The starting design is a 118-residue nanobody (VHH) that sits against a plasmid stabilization protein, mainly through its CDR2 and CDR3 loops. All structures and binding outcomes described here come from computation, and none has been measured.

Target sequence: MTYELTWSRQAKRAITHDLPEAVAAACLEFVLGPLRDNPHRVGKALRPPLDGLHSARRGEFRVVYAIDDGRVRIHLIDIRHRRDAYRSR

Starting nanobody sequence: QWQLVESGGGLVQAGGSLRLSCTASGFTGSNALMGWYRQTAGNEREWVAIIFDDGEARYADSVKGRFTISRDNAKNTVYLQMNSLKPEDTAVYYCAAHNVPRGFSTHWGQGTPVTVSS

Computed backbone of the complex, before any changes:
């Protein structure tokens, strides 16, 4: 079963602006393929205060997302380069 | 049902321009992410430009400043304006619709050949 993706503004900007080209391409392959096909397996459930969300990490990027099994949807909340994860504090 | 119909390819001299169009039919909703890709003989398909439904776009470094992607959500159409064409832009150009309705994978057009002569 393939989930529909929805994209936060931050997630769109990460793909179109913030990530290096090669990293953005790798991230697109991941979210459009493995993540859409099996969102419960490819990432981990997060702890409070982010409970209800999931995180998946591949190489040089990390994706934070919410799964709606009832609507068969994934909302991509936050996509960051590994290094940039420490700059948003 | 779902069809992507590309047009606008052809033969053009280096320095010239072409405008590609791709219309999605059989689906009345908007696609969140559409794009253009290209493929040369003996190589993998590479992305050229992508555009989200709110107009945010990204280009491959090899085409920045020369190509412009745009879309008309009411017509389910995406465009690629290709200026200052170079022989290395010669490829088959494919339209893609990524974020289609529940249960669908990425949908590809049939491709439109572009040849840029010296």
């Amino acid at each position: 079963m393939t989930y529909e993706l929805t994209w936060s503004r931050q997630a769109k900007r990460a793909i179109t602006h913030d990530l290096p080209e090669a990293v953005a391409a790798a991230c697109l392959e991941f979210v459009l393929g493995p993540l859409r096909d099996n969102p419960h397996r490819v990432g981990k459930a997060l702890r409070p205060p982010l409970d209800g969300l999931h995180s998946a990490r591949r190489g040089e990027f990390r994706v934070v997302y919410a799964i709606d099994d009832g609507r068969v949807r994934i909302h991509l909340i936050d996509i960051r380069h590994r290094r940039d994860a420490y700059r948003s504090r | 049902q779902w069809q992507l119909v590309e047009s606008g390819g052809g033969l053009v001299q280096a320095g010239g321009s072409l405008r590609l169009s791709c219309t999605a039919s059989g689906f009345t909703g908007s696609n969140a992410l559409m794009g253009w890709y290209r493929q040369t003989a003996g190589n993998e398909r590479e992305w050229v430009a992508i555009i989200f439904d709110d107009g945010e776009a990204r280009y491959a470094d090899s085409v920045k400043g020369r190509f412009t992607i745009s879309r008309d959500n009411a017509k389910n159409t995406v465009y690629l304006q290709m200026n200052s064409l170079k022989p290395e832009d010669t490829a088959v150009y494919y339209c893609a619709a990524h974020n289609v309705p529940r249960g669908f994978s990425t949908h590809w057009g049939q491709g439109t050949p572009v040849t840029v002569s010296s």

Residues are numbered sequentially along each chain, without an antibody numbering scheme. In CDR2, Phe52 rests against target Trp7, Lys12, Ile15 and Thr16, while Arg58 hydrogen-bonds to the backbone of target Ile15 and Leu19. The loop's Asp53 and Asp54 form salt bridges with target Lys12, and its Glu56 pairs with target Arg13.

In CDR3, His98 lies against target Leu32, Asn99 engages target Leu5 and Trp7, and the backbone of Phe104 hydrogen-bonds to target Arg36. Framework residues Trp47 and Asp61 meet target Glu21. Each variant is built from and compared with the best design so far, called the incumbent.

The first variant changes Phe52 to Glu and His98 to Lys, and the incumbent is predicted to remain the better binder. Both original rings lie against nonpolar target side chains, and with charged groups in their place the complex cannot be modelled reliably. The cost of burying charge is a plausible cause, although this variant does not separate the two replacements.

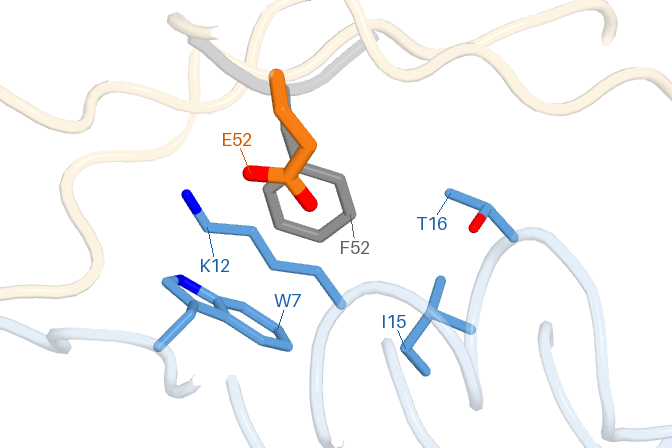
Phe52 to Glu, laid onto the incumbent's pose, with the old side chain in gray, the new one in orange and target Trp7, Lys12, Ile15 and Thr16 in blue. The close-ups each come from a single predicted structure, whose polar contacts are dashed; only those that persist from model to model count as bonds in the text.

For Phe104 to Ile, predicted binding is essentially unchanged relative to the incumbent. The hydrogen bond to target Arg36 comes from the binder's backbone and survives the replacement, so the aromatic ring appears dispensable. The starting design is retained.

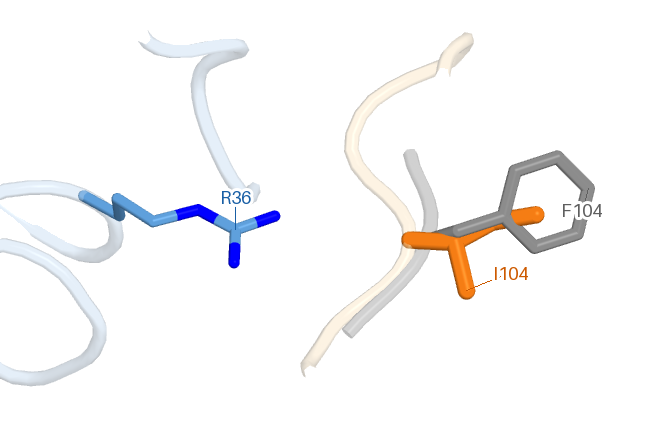
Phe104 to Ile, beside target Arg36.

Changing Arg58 to His together with Ser105 to Thr amounts to a predicted loss for binding. Arg58 reaches the backbone of target Ile15 and Leu19, whereas Ser105 only grazes target Arg36. The variant has no dependable placement on the target. Histidine may be too short to reproduce the arginine's hydrogen bonds, but an effect of Thr105 cannot be excluded.

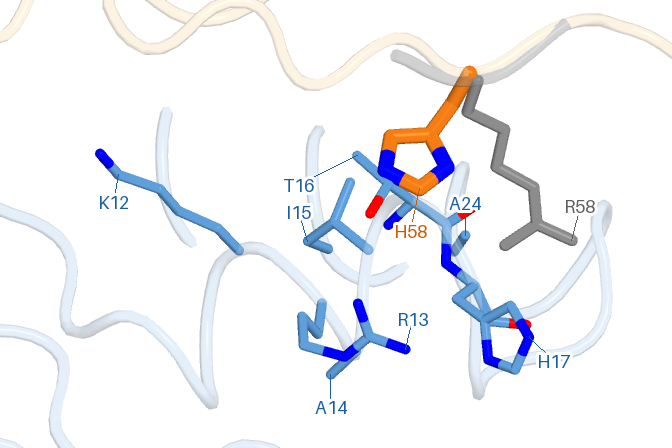
Arg58 to His, laid onto the incumbent's pose, with target Lys12 through His17 and Ala24.

If Ala57 goes to Ser and Arg58 to Thr, the incumbent is expected to bind better than the variant. Ala57 makes only glancing contact with target Thr16, and the new residues' contacts are unknown because the pose is uncertain. Removal of Arg58, shared with the preceding variant, is the likelier cause, since threonine lacks both its reach and its guanidinium group.

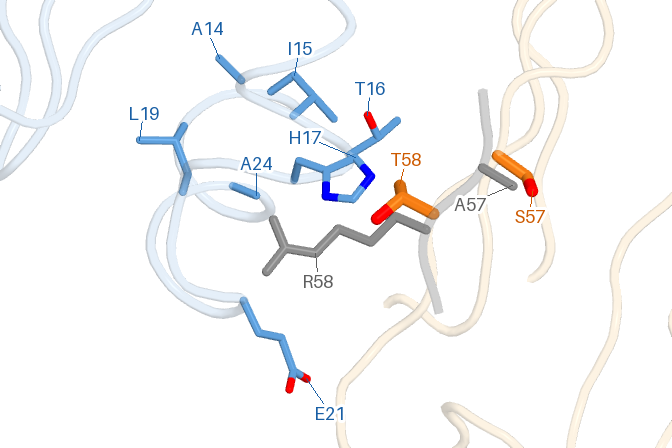
Arg58 to Thr and Ala57 to Ser, near target residues including Ile15, Thr16 and Leu19.

With Asp53 changed to Glu, computed binding stays about level with that of the incumbent. The longer acid keeps the salt bridge to target Lys12, while the one between binder Glu56 and target Arg13 disappears. This suggests that position 53 tolerates either acid and that the Glu56 pairing adds little. The replacement is not carried forward.

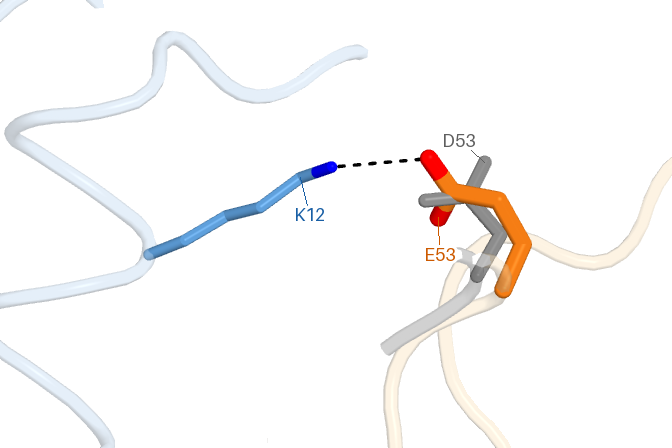
Asp53 to Glu, beside target Lys12.

Taken together, Ala57 to Thr and Asn99 to Asp register as a loss in predicted binding. Asn99 hydrogen-bonds to target Trp7 and to the backbone of target Leu5, both in a strand, and the variant yields no trustworthy arrangement. Aspartate has nearly the same shape, but it is charged and its side chain cannot donate a hydrogen bond. That may explain the result, although Thr57 could also contribute.

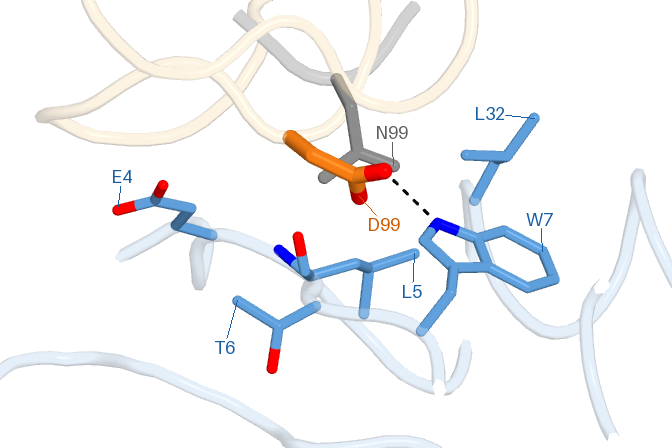
Asn99 to Asp, with target Glu4, Leu5, Thr6, Trp7 and Leu32.

If Phe52 to Glu is made alone, the incumbent is still predicted to be the stronger binder. The variant's position on the target is unresolved, so this replacement is damaging even with His98 intact. A carboxylate is probably a poor partner for the patch formed by target Trp7, Ile15, Thr16 and the aliphatic part of Lys12, despite the lysine's positive charge.

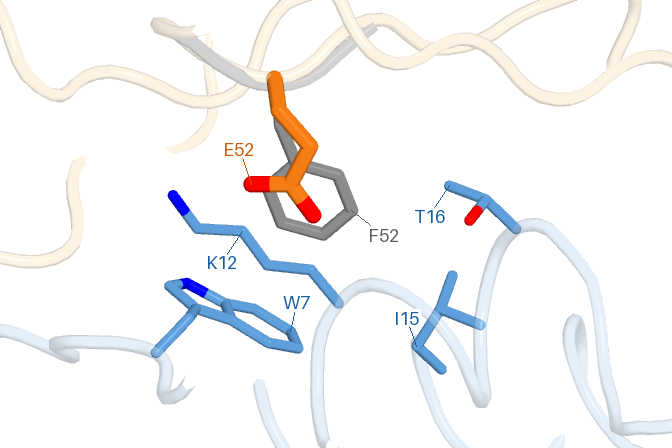
Phe52 to Glu alone, laid onto the incumbent's pose, with target Trp7, Lys12, Ile15 and Thr16.

For Pro101 to Gly combined with Phe104 to Val, predicted binding improves greatly over the incumbent. Pro101 has no consistent target contact, whereas the Gly101 backbone hydrogen-bonds to target Arg36, as the backbone at position 104 continues to do. Binder Gly103 also gains a main-chain hydrogen bond with the backbone of target Thr2. Binder Trp47 loses its contact with target Glu21, and binder Glu56 its salt bridge with target Arg13.

Exchanging rigid proline for flexible glycine may let CDR3 settle against the target, but neither replacement is tested alone. Both are carried forward in the new incumbent.

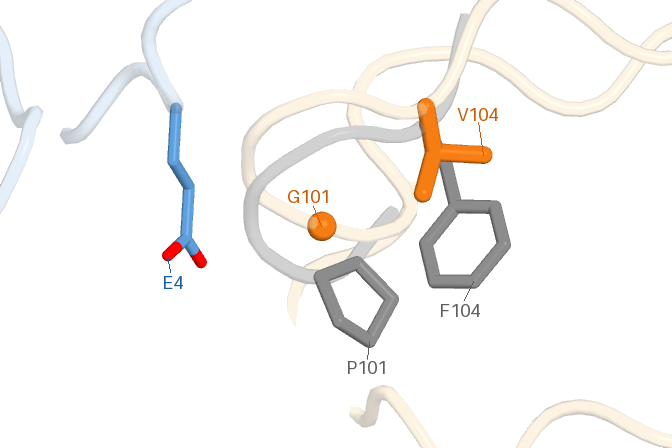
Pro101 to Gly and Phe104 to Val, with target Glu4.

Asn99 to Trp represents a large predicted loss for binding. In this incumbent, Asn99 fits against target Leu5 and hydrogen-bonds to its backbone, while the tryptophan variant has no well-defined binding mode. The indole is probably too bulky for a site so close to the target strand.

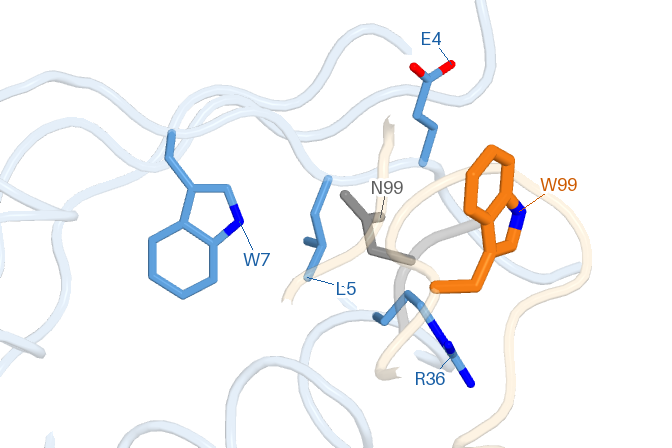
Asn99 to Trp, with target Glu4, Leu5, Trp7 and Arg36.

If Phe52 is changed to Ile, the incumbent is expected to be by far the better binder. The ring's contacts with target Trp7, Lys12, Ile15 and Thr16 give way to an uncertain pose. Hydrophobicity alone therefore seems insufficient, perhaps because a short, branched side chain cannot cover the same surface as a flat ring.

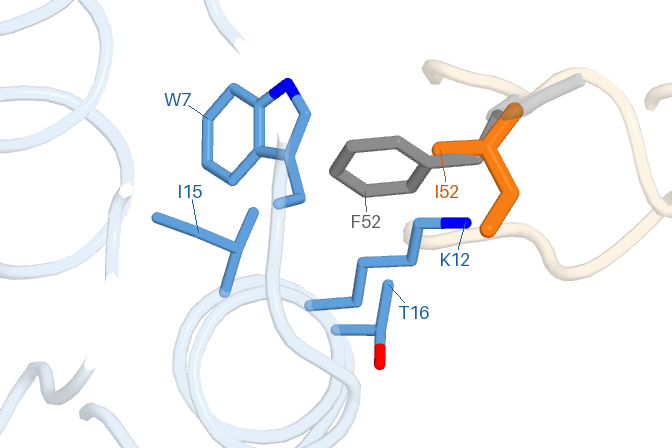
Phe52 to Ile, laid onto the incumbent's pose, with target Trp7, Lys12, Ile15 and Thr16.

For Ile50 to Val, modelled binding deteriorates relative to the incumbent. Both side chains touch target Leu28, and binder Trp47 regains its contact with target Glu21, so the contacts alone do not explain the decline. Valine is one carbon smaller and may fill the space against the target helix less completely.

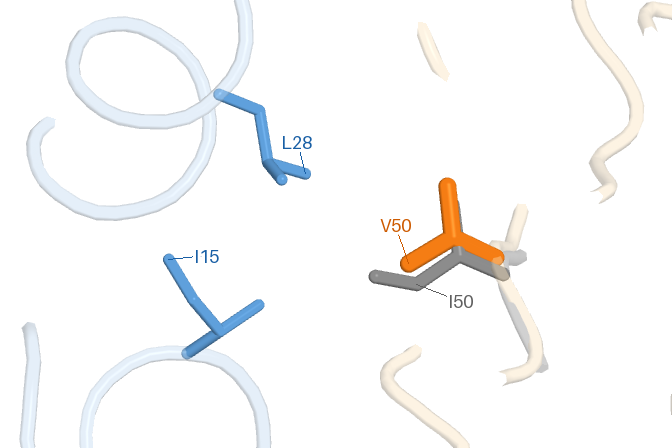
Ile50 to Val, with target Ile15 and Leu28.

The pairing of Ile50 to Asp with Phe52 to Met reads as a severe loss in predicted binding. The incumbent covers target Leu28 with Ile50 and the patch around target Trp7 with Phe52, while the variant cannot be placed with confidence. A charge beside the leucine, the absence of the ring, or both could be responsible.

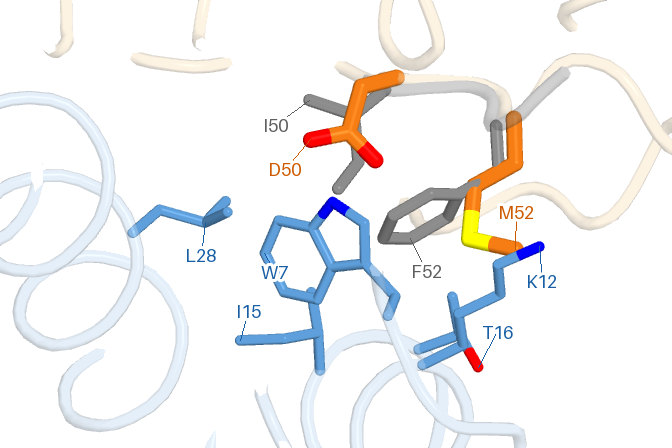
Ile50 to Asp and Phe52 to Met, laid onto the incumbent's pose, with target Trp7, Lys12, Ile15, Thr16 and Leu28.

If Gly103 goes to Met, the incumbent is predicted to bind far better than the variant. Gly103 pairs backbone to backbone with target Thr2, and no reliable complex emerges with methionine. That close approach may leave no room for a side chain, or may require a backbone conformation that glycine adopts most easily.

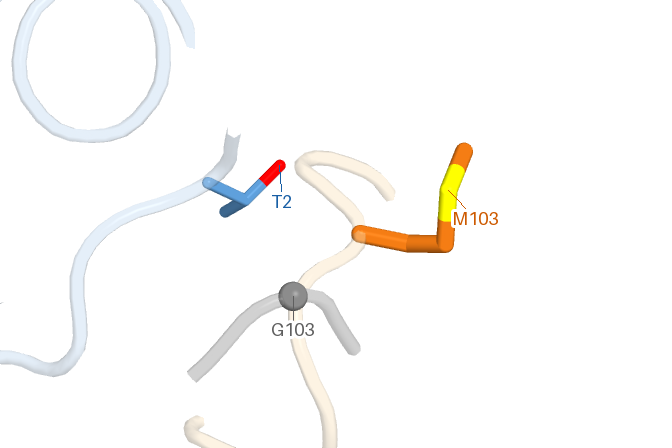
Gly103 to Met, laid onto the incumbent's pose, beside target Thr2.

With Asn99 changed to Tyr, computed binding falls far below that of the incumbent. The asparagine's hydrogen bond to the backbone of target Leu5 has no identifiable counterpart, because the variant's orientation is uncertain. As with tryptophan, a large aromatic group appears unable to stand in for a compact amide.

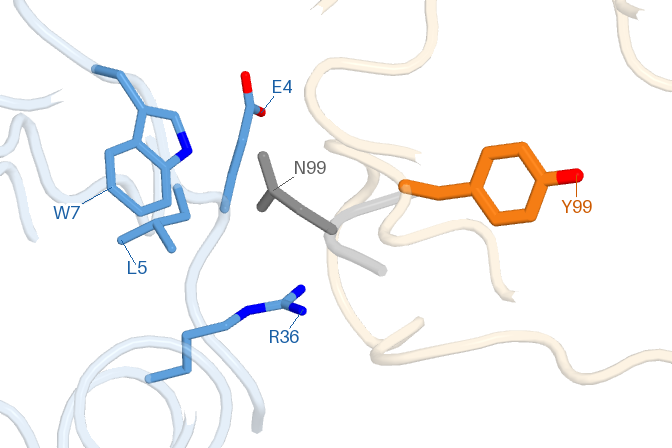
Asn99 to Tyr, with target Glu4, Leu5, Trp7 and Arg36.

Phe52 to Asn comes out as a major predicted setback for binding. The ring that spans target Trp7 and the neighbouring helix is removed, and the modelled interface becomes unreliable. A small polar amide presumably offers too little nonpolar surface, in keeping with the apparent need for a broad ring here.

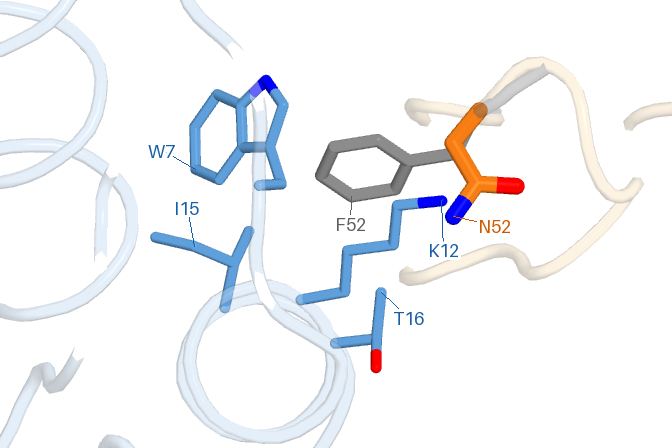
Phe52 to Asn, laid onto the incumbent's pose, with target Trp7, Lys12, Ile15 and Thr16.

For Val104 to Glu, predicted binding improves relative to the incumbent. Position 104 keeps its backbone hydrogen bond to target Arg36, the backbone of binder Val100 gains a bond to the same arginine, and binder Trp47 again meets target Glu21. Glutamate may suit an exposed position in the vicinity of a positive charge, although no salt bridge appears. This variant becomes the incumbent.

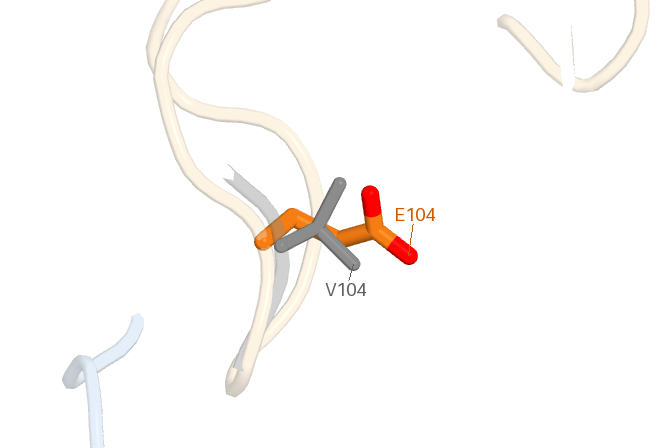
Val104 to Glu, with no target residue close enough to be drawn.

If Phe52 goes to Gln and Arg58 to Tyr, the incumbent is expected to remain much the stronger binder. Here Phe52 contacts target Trp7, Lys12 and Thr16, and Arg58 bonds to the backbone of target Ile15 and Leu19. With both replaced, the nanobody has no clear seat on the target. The result fits the earlier variants at these positions, but each replacement's share is unknown.

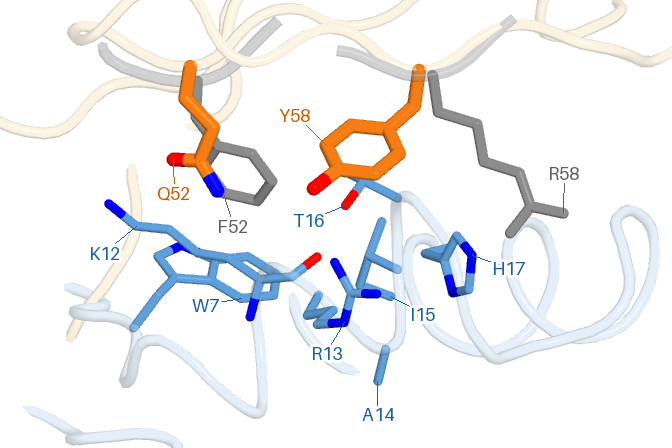
Phe52 to Gln and Arg58 to Tyr, laid onto the incumbent's pose, with target Trp7 and Lys12 through His17.

Gly29 to Ile, in CDR1, counts as a predicted gain for binding. Neither residue makes lasting contact with the target. Elsewhere, binder Phe52 recovers its contact with target Ile15, and binder Val100 loses its hydrogen bond to target Arg36. These shifts do not clearly explain the gain, though an indirect effect on loop shape is possible. The replacement is kept.

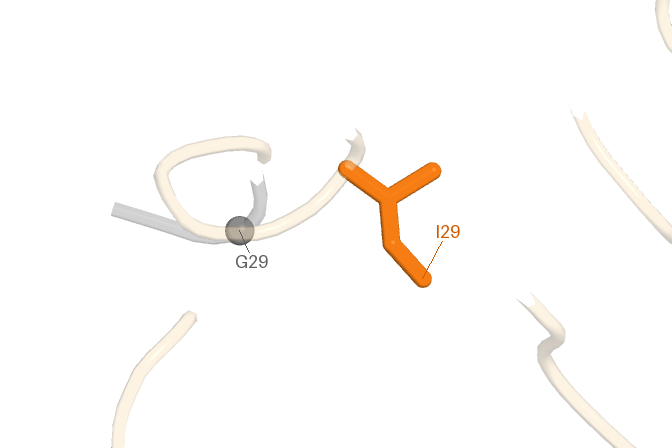
Gly29 to Ile, with the previous binder laid onto the new pose and no target residue close enough to be drawn.

This last variant is the best overall, differing from the starting design by Gly29 to Ile, Pro101 to Gly and Phe104 to Glu. It is predicted to bind far better than the start, and its interface is modelled with confidence.

Final nanobody sequence: QWQLVESGGGLVQAGGSLRLSCTASGFTISNALMGWYRQTAGNEREWVAIIFDDGEARYADSVKGRFTISRDNAKNTVYLQMNSLKPEDTAVYYCAAHNVGRGESTHWGQGTPVTVSS

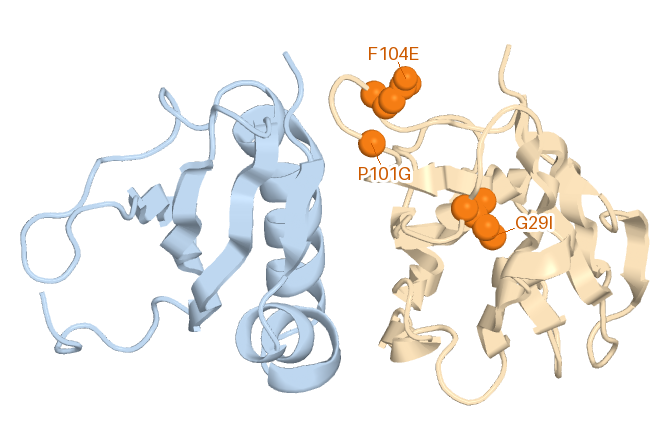
The whole final complex, with the target in pale blue, the binder in pale orange and the side chains that differ from the start as orange spheres.

The predictions favor a binder that covers the target's nonpolar surface with closely fitting side chains. Phenylalanine at binder position 52, against target Trp7 and Ile15, outranks glutamate, isoleucine and asparagine, and isoleucine at position 50 outranks valine against target Leu28. Binder Leu33 and His98 cover target Leu32, and binder Arg102 meets target Val72, although their individual contributions are untested.

Among polar contacts, the predictions favor a compact amide at binder position 99 for the backbone of target Leu5. They also point to arginine at position 58 for the backbone of target Ile15 and Leu19, on the evidence of paired replacements only. Acids at binder positions 53 and 54 pair with target Lys12, and either aspartate or glutamate serves at 53.

CDR3 meets target Thr2 and Arg36 through its backbone, and the preferred loop has glycine at 101 and 103, with glutamate at the comparatively tolerant position 104. Isoleucine is preferred to glycine at binder position 29, outside the contact surface. The replacements predicted to be most worth avoiding are those that remove the ring at 52, shrink the side chain at 50, put a bulky aromatic group at 99 or add a long side chain at 103.